# Nanobody design against TolA

A histidine on an exposed strand of TolA marks this site, offering its backbone for pairing beside a helix. TolA is a cell envelope integrity protein of Enterobacterales, and the binder is a nanobody. All structures and outcomes here are computed rather than measured.

Target sequence: MRILIFVVLLLSGCAAPKHPRNHVNVPPPPVVTDLHSYIVGINYAITTQLFDADTYAGKTCDVRLDLDEKGQLTGLHVLTGDPSLCTAASDAVRNAKLPAPPSQEINKMLMHPVLHFAPEK

Starting nanobody: QLQLVETGGGLVKPGGSLRLSCVVSGFTFSNYIMAWVRQAPGKELEWVSSISGSDGSTYYEDSVKGRFTISTDNAKNTLYLQMSSLKPEDTAVYYCARITIIILGGKDPGLHWGQGTQVTVSS

Predicted starting complex, target first:
Amino acid sequence: MRILIFVVLLLSGCAAPKHPRNHVNVPPPPVVTDLHSYIVGINYAITTQLFDADTYAGKTCDVRLDLDEKGQLTGLHVLTGDPSLCTAASDAVRNAKLPAPPSQEINKMLMHPVLHFAPEK
Amino acid sequence: QLQLVETGGGLVKPGGSLRLSCVVSGFTFSNYIMAWVRQAPGKELEWVSSISGSDGSTYYEDSVKGRFTISTDNAKNTLYLQMSSLKPEDTAVYYCARITIIILGGKDPGLHWGQGTQVTVSS
Repeated sequence: MRILIFVVLLLSGCAAPKHPRNHVNVPPPPVVTDLHSYIVGINYAITTQLFDADTYAGKTCDVRLDLDEKGQLTGLHVLTGDPSLCTAASDAVRNAKLPAPPSQEINKMLMHPVLHFAPEK
Repeated sequence: QLQLVETGGGLVKPGGSLRLSCVVSGFTFSNYIMAWVRQAPGKELEWVSSISGSDGSTYYEDSVKGRFTISTDNAKNTLYLQMSSLKPEDTAVYYCARITIIILGGKDPGLHWGQGTQVTVSS
């Protein structure tokens, strides 16, 4: 039902700029059980909050996060990038529902991850 | 262009030591998490150690704690893994990696690594 609502919204704009792929074909949230699925889960949570990403095509932004032991955001640091994309990326991260890490080991390894935003043309 | 080149592997007896090096170009360590990962024949990639460029914090997989030391030399753009007390189960191809999580980057999986260096621990 909720996925069908996203699909309907995405079909409405054929003359507009191409919809970002994360808004056109949003898959269900991944089940987080290991390092790979944790990284995919973080990506999913953030990309679903980054609206109109095609307007930033060709721009980049690097943002470092500080996460706590539950994988929740406690700090956010823009390192480099386009100011408009970095503002949008920061807002997307703050609005994202980040997944819990699947283990203490994975949490420790990714307590300060760097996100590289690079929307494609 | 981003490049990572691993060296320093070889054949060593149990209990021996090796120092792996990874020379990088195209970025600075201070912005990123750097890691060593390994793959034994027929096994999945295994994370070994990482170092945070932001605060210098180091992390180790449990089986290598106290035996392996990760470090960097920013002047040489080089990541190191000092391995001591080597065991047969440490036998693998070792890769150095730059860790990022790619958002909307398409083909880039967020993990860049070199071609690897073989470590063989055998009597």

Numbering runs sequentially along each chain, without an antibody scheme. At the start, CDR3 residues Ile101 and Ile103 pair with the backbone of that histidine, TolA His116, and rest their side chains against the helix. Each step mutates the parent sequence, meaning the best design so far.

## 1. G105F

Gly105 in CDR3 only grazes TolA Ala118 and Glu120. In the prediction, the G105F variant looks like a far worse binder than the parent sequence and is dropped. No reliable pose emerges, perhaps because the loop as it stands cannot accommodate a ring.

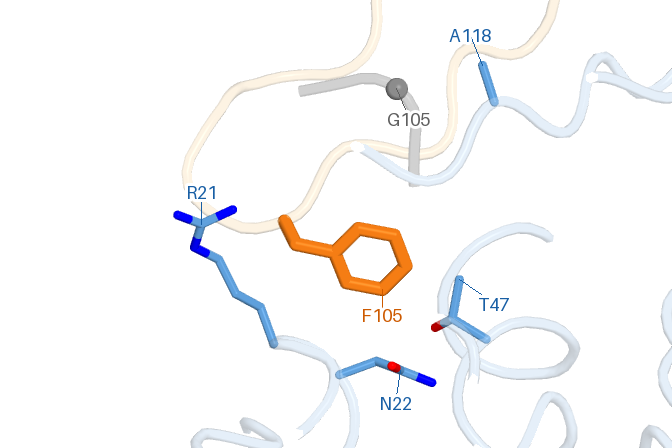
G105F overlaid on the parent pose, with the old residue gray, the new one orange, and TolA Arg21, Asn22, Thr47 and Ala118 blue. Only one of the repeated predictions is pictured each time, with dashes for its possible hydrogen bonds; the discussion ignores those that don't recur across predictions.

## 2. F29Y/L104G/G105F

Phe29 in CDR1 has no lasting contact. In CDR3, Leu104 lies against TolA Thr47, Leu50 and Pro119, while Gly105 is scarcely engaged. The variant is expected to bind more tightly and becomes the parent sequence.

In a shifted pose, the Gly104 backbone hydrogen-bonds to TolA Asn43 and Thr47, and Phe105 covers TolA Val26, Thr47 and Thr48. Since G105F fares badly alone, the neighboring glycine plausibly gives the ring room to reach the helix, although F29Y may also contribute.

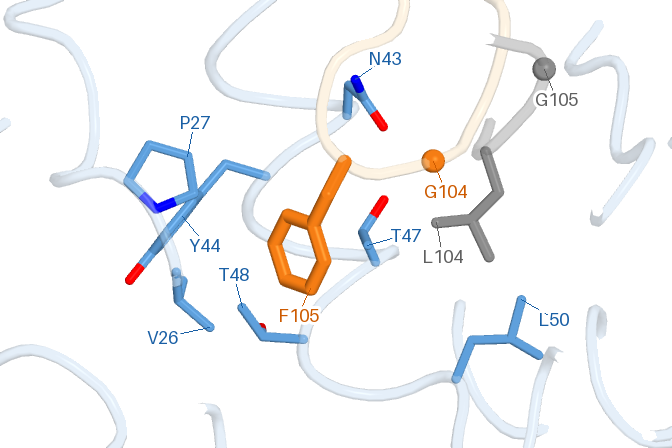
L104G/G105F with TolA Val26, Asn43, Thr47, Thr48 and Leu50.

## 3. I102S/I103V/D108N

In CDR3, Ile102 brushes TolA Asn43 and His116, Ile103 nestles between helix and strand, and Asp108 has no stable partner. The combination is predicted to be neutral for binding and is not kept.

The pose moves. Val103 retains the backbone pairing and TolA Ile46, Thr47 and Phe117, but loses Asn43 and Leu115. A smaller branched residue may suffice, or new CDR1 contacts may compensate.

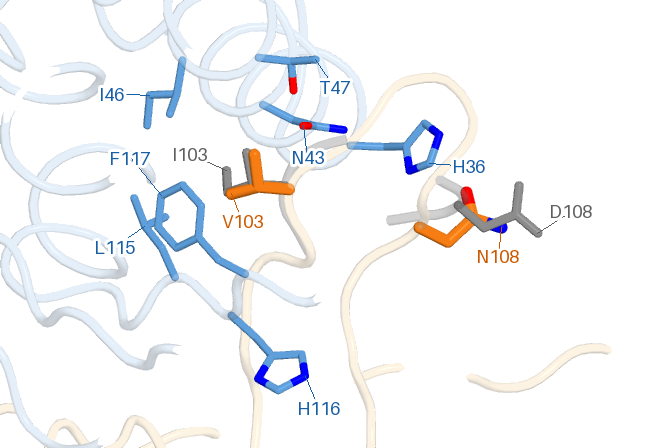
I103V/D108N with TolA His36, Ile46, Thr47, His116 and Phe117.

## 4. Y59L

Tyr59 in CDR2 leans on TolA His112. Compared with the parent sequence, the binder carrying Y59L shows a loss of predicted affinity, so tyrosine stays. Leu59 instead meets TolA Met1, Glu105 and Met109 in an altered pose, suggesting that the aromatic contact helps orient the nanobody.

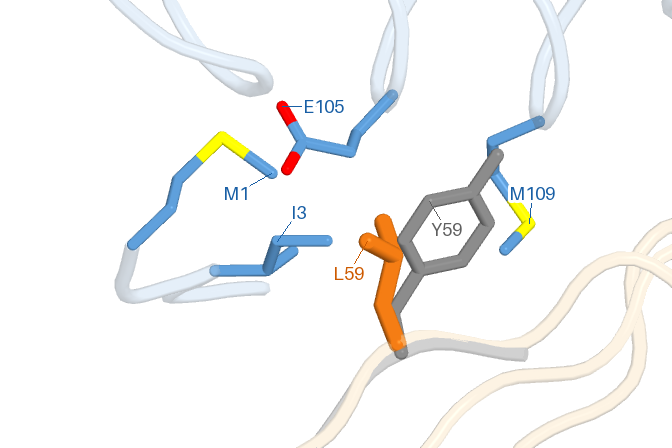
Y59L, with the parent overlaid on the new pose, near TolA Met1, Glu105 and Met109.

## 5. S54D

Ser54 in CDR2 sits at the fringe of TolA Arg64, Leu79 and Val114. The modelled S54D variant looks like a better binder and is carried forward.

Asp54 settles against TolA Leu79. Framework Glu61 gains a salt bridge to TolA Lys108, though it also approaches the like-charged Glu105. The new carboxylate probably suits the positive charge of nearby TolA Arg64.

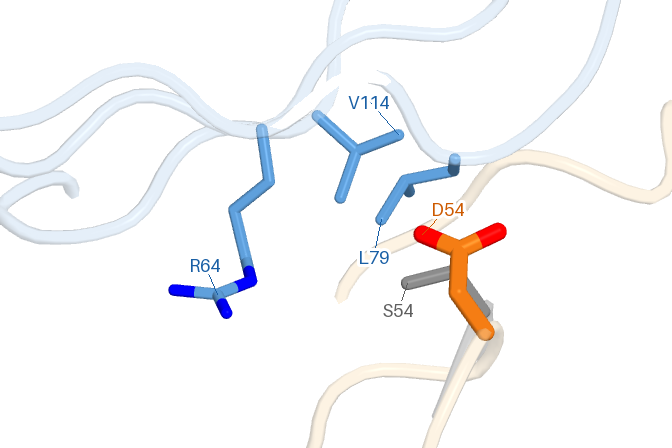
S54D beside TolA Arg64, Leu79 and Val114.

## 6. N31D

Asn31 in CDR1 lightly contacts TolA Asp62 and Val114. By the prediction, the N31D variant should bind far less tightly than the parent sequence, and it is discarded.

Asp31 reaches TolA Leu79, but the binder moves, losing its Asp54 contact with that leucine and the salt bridge from its Asp55 to TolA Arg64. Repulsion from TolA Asp62 is a likely cause.

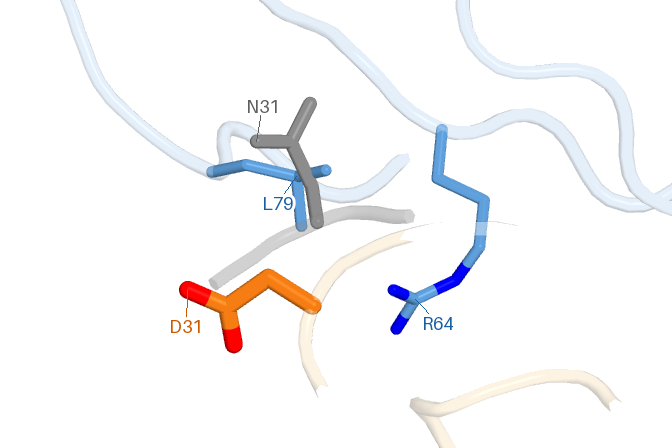
N31D, with the parent overlaid on the new pose, near TolA Arg64 and Leu79.

## 7. G53S

Gly53 in CDR2 makes no persistent contact with TolA. G53S is computed to be strongly favorable for binding and joins the parent sequence.

Ser53 makes none either, so direct contact does not explain the gain. Binder Asp54 now presses against TolA Arg64, and binder Ala35 against TolA Met109. Serine may restrict the loop to a useful shape.

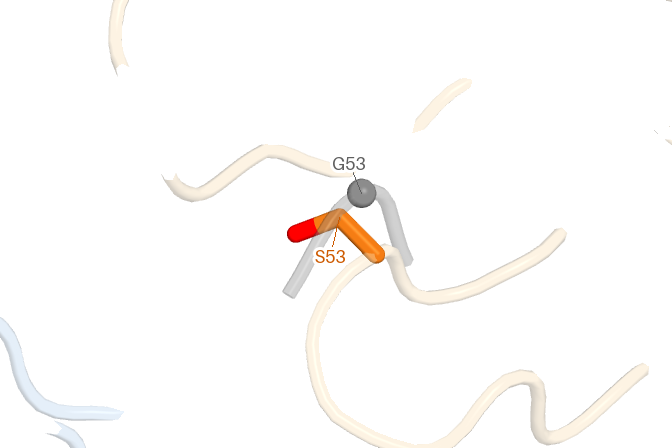
G53S, with no TolA residue close enough to draw.

## 8. D54E/T100L/I103G

Asp54 in CDR2 forms a salt bridge with TolA Arg64. In CDR3, Thr100 skims TolA Val114 and His116, while Ile103 fills the space by TolA Ile46, Leu115 and Phe117. Relative to the parent sequence, the variant loses predicted affinity and is set aside.

Leu100 fits more closely against the strand, but Glu54 loses the salt bridge and Gly103 keeps only its backbone pairing. Either the lost charge pair or the emptied hydrophobic space could be responsible.

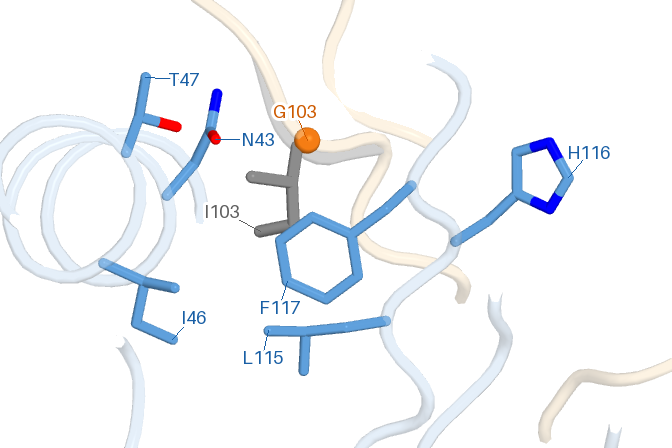
I103G among TolA Asn43, Ile46, Thr47, Leu115, His116 and Phe117.

## 9. S50F/I102M/P109L

Ser50 in CDR2 just reaches TolA Met109. In CDR3, Ile102 rests on TolA His116 and bonds through its backbone to TolA Asn43, while Pro109 meets TolA His36. The variant looks like a much worse binder in the model and is not kept.

Phe50 contacts TolA Met109 and Leu109 contacts TolA Ile39, but Met102 largely disengages. Bulk at position 50 may force the accompanying change of pose, though no mutation is isolated.

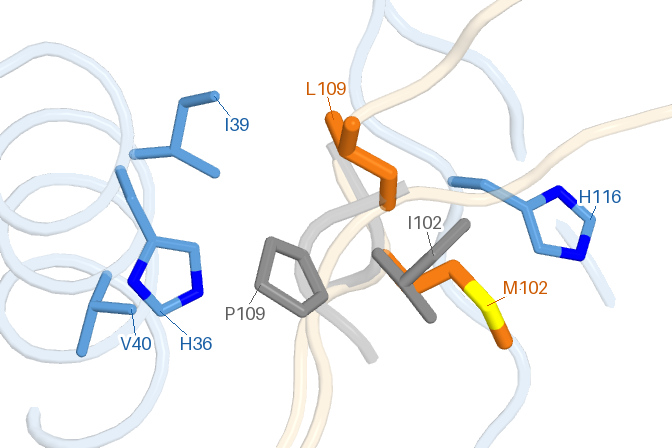
I102M/P109L with TolA His36, Ile39, Val40 and His116.

## 10. Y32R

Tyr32 in CDR1 has only a glancing contact with TolA Val114. The Y32R variant is expected to bind far less tightly, so tyrosine remains.

Arg32 touches that valine just as lightly, which leaves the loss unexplained locally. Binder Asn31, Ala35 and Asp54 all lose packing, hinting that the ring supports the loops or that the added charge disturbs them.

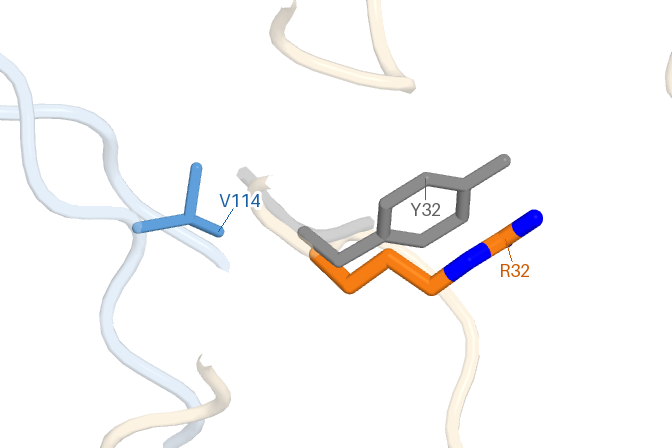
Y32R beside TolA Val114.

## 11. I33W/D54E/I102Y

Ile33 in CDR1 lies on TolA His112 and Val114, Asp54 in CDR2 engages TolA Arg64 and Leu79, and Ile102 in CDR3 contacts TolA Asn43 and His116. The set is predicted to be strongly unfavorable and is rejected.

In a displaced pose, Trp33 meets TolA Arg64 and His112, Glu54 lacks the salt bridge, and Tyr102 loses the bond to TolA Asn43. Three larger side chains may overcrowd this face.

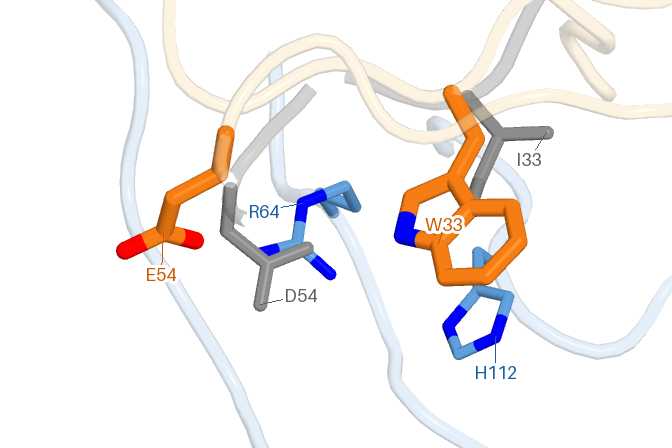
I33W/D54E, with the parent overlaid on the new pose, near TolA Arg64 and His112.

## 12. I99S

Ile99 in CDR3 sits against TolA Met109 and Leu110. The binder carrying I99S shows essentially no change in computed affinity, and the parent sequence stands. Ser99 gives up both contacts, while binder Asn31 gains a hydrogen bond to TolA Thr80. The lost packing appears dispensable or offset elsewhere.

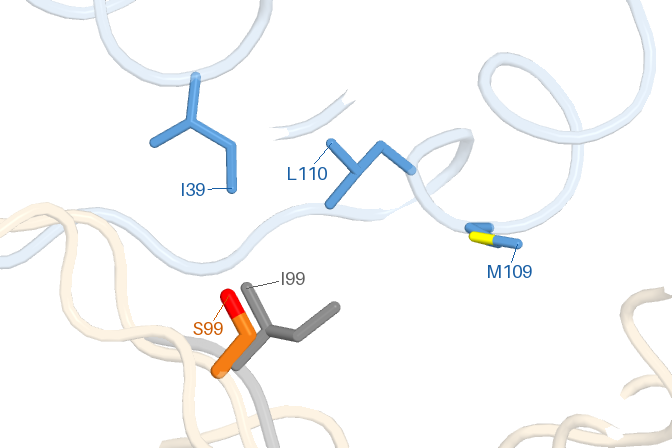
I99S with TolA Ile39, Met109 and Leu110.

## 13. P109Q

Pro109 in CDR3 rests against TolA His36. As modelled, P109Q looks neither better nor worse than the parent sequence and is not adopted. Gln109 lies along TolA Ile39 and Val40, apparently trading one helix contact for another of similar value.

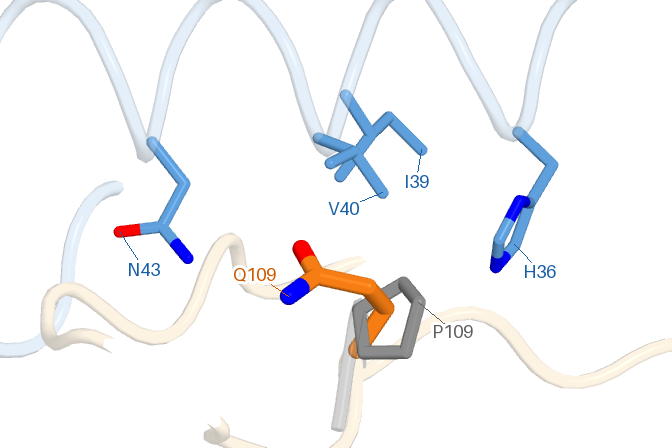
P109Q with TolA His36, Ile39, Val40 and Asn43.

## 14. S50N/S52Y/I102T

In CDR2, Ser50 and Ser52 graze TolA Met109 and Arg64, respectively. Ile102 in CDR3 contacts TolA Asn43 and His116. The variant is expected to bind about as well as the parent sequence, which is retained.

Asn50 and Tyr52 hydrogen-bond to the TolA backbone at Met109 and His112. However, Thr102 loosens and binder Glu61 loses its salt bridge, so gains and losses may cancel.

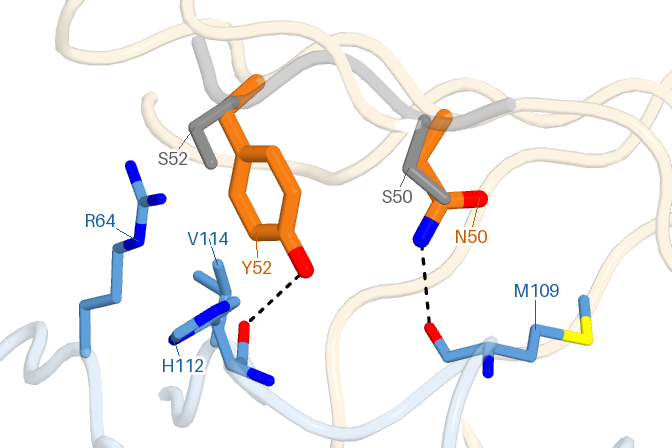
S50N/S52Y with TolA Arg64, Met109, His112 and Val114.

## 15. I33L/A35G/I99L

In CDR1, Ile33 covers TolA His112 and Val114, and Ala35 touches TolA Met109. Ile99 in CDR3 meets TolA Met109 and Leu110. These mutations are computed to be highly unfavorable together and are dropped.

Leu33 trades TolA His112 for Pro113, Gly35 loses contact, and Leu99 keeps only the methionine. Binder Asn31 also loses its hydrogen bond to TolA Asp62. Because step 12 tolerates lost contacts at positions 35 and 99, a reshaped CDR1 seems the likelier cause.

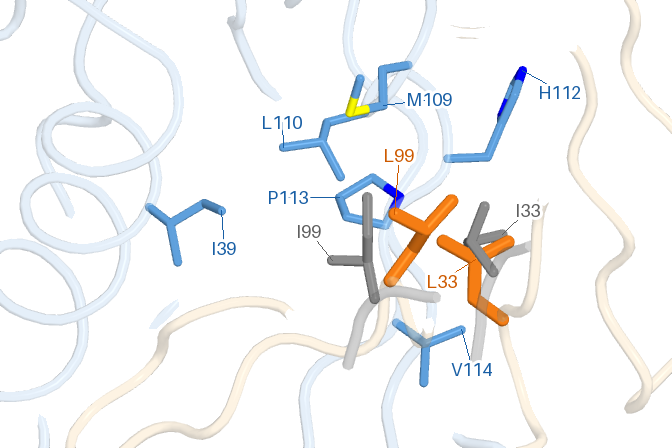
I33L/I99L with TolA Met109, Leu110, His112, Pro113 and Val114.

## 16. K107I

Lys107 in CDR3 forms a salt bridge with TolA Glu120. Against the parent sequence, the binder carrying K107I shows lower predicted affinity, so lysine stays. Ile107 finds no stable partner, and the missing charge pair probably accounts for the decline.

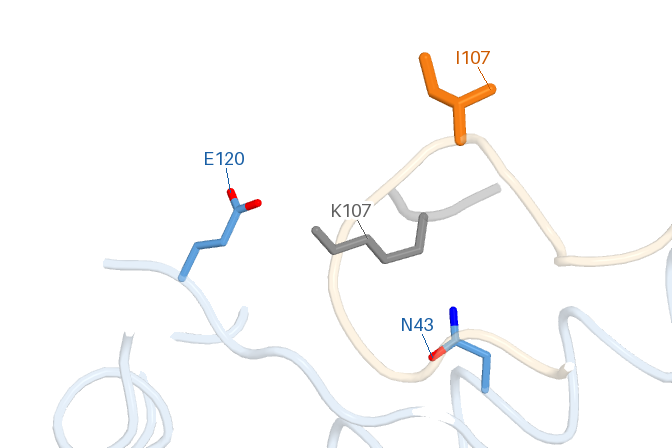
K107I near TolA Asn43 and Glu120.

## What TolA wants from a binder

The best design comes from step 7 and carries F29Y/G53S/S54D/L104G/G105F. It is predicted to bind far better than the start, with a confidently modelled interface.

Final sequence: QLQLVETGGGLVKPGGSLRLSCVVSGFTYSNYIMAWVRQAPGKELEWVSSISSDDGSTYYEDSVKGRFTISTDNAKNTLYLQMSSLKPEDTAVYYCARITIIIGFGKDPGLHWGQGTQVTVSS

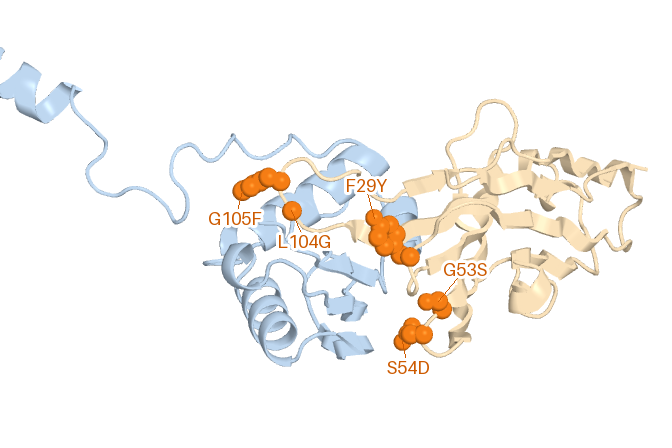
The final complex, with TolA pale blue, the nanobody pale orange, and side chains that differ from the start as orange spheres.

The predictions favor a CDR3 that pairs with the backbone of TolA Val114 and His116, with branched hydrophobic residues at binder positions 101 and 103 between strand and helix. They favor Gly104 and Phe105 together against the helix, and Lys107 opposite TolA Glu120.

In CDR2, they favor Ser53, aspartates at 54 and 55 facing TolA Arg64, and Tyr59 on TolA His112. In CDR1, they favor neutral Asn31 beside TolA Asp62, aromatic Tyr32, and retaining Ile33 and Ala35. Framework Val37, Trp47 and Trp113 supply hydrophobic cover for TolA Met109, while binder positions 99 and 109 each tolerate a polar replacement.

The predictions disfavor an acid at binder position 31, arginine at 32, and Phe105 introduced alone. Glu54, Gly103 and large aromatics at 33, 50 or 102 also warrant caution, although each appears only alongside other mutations.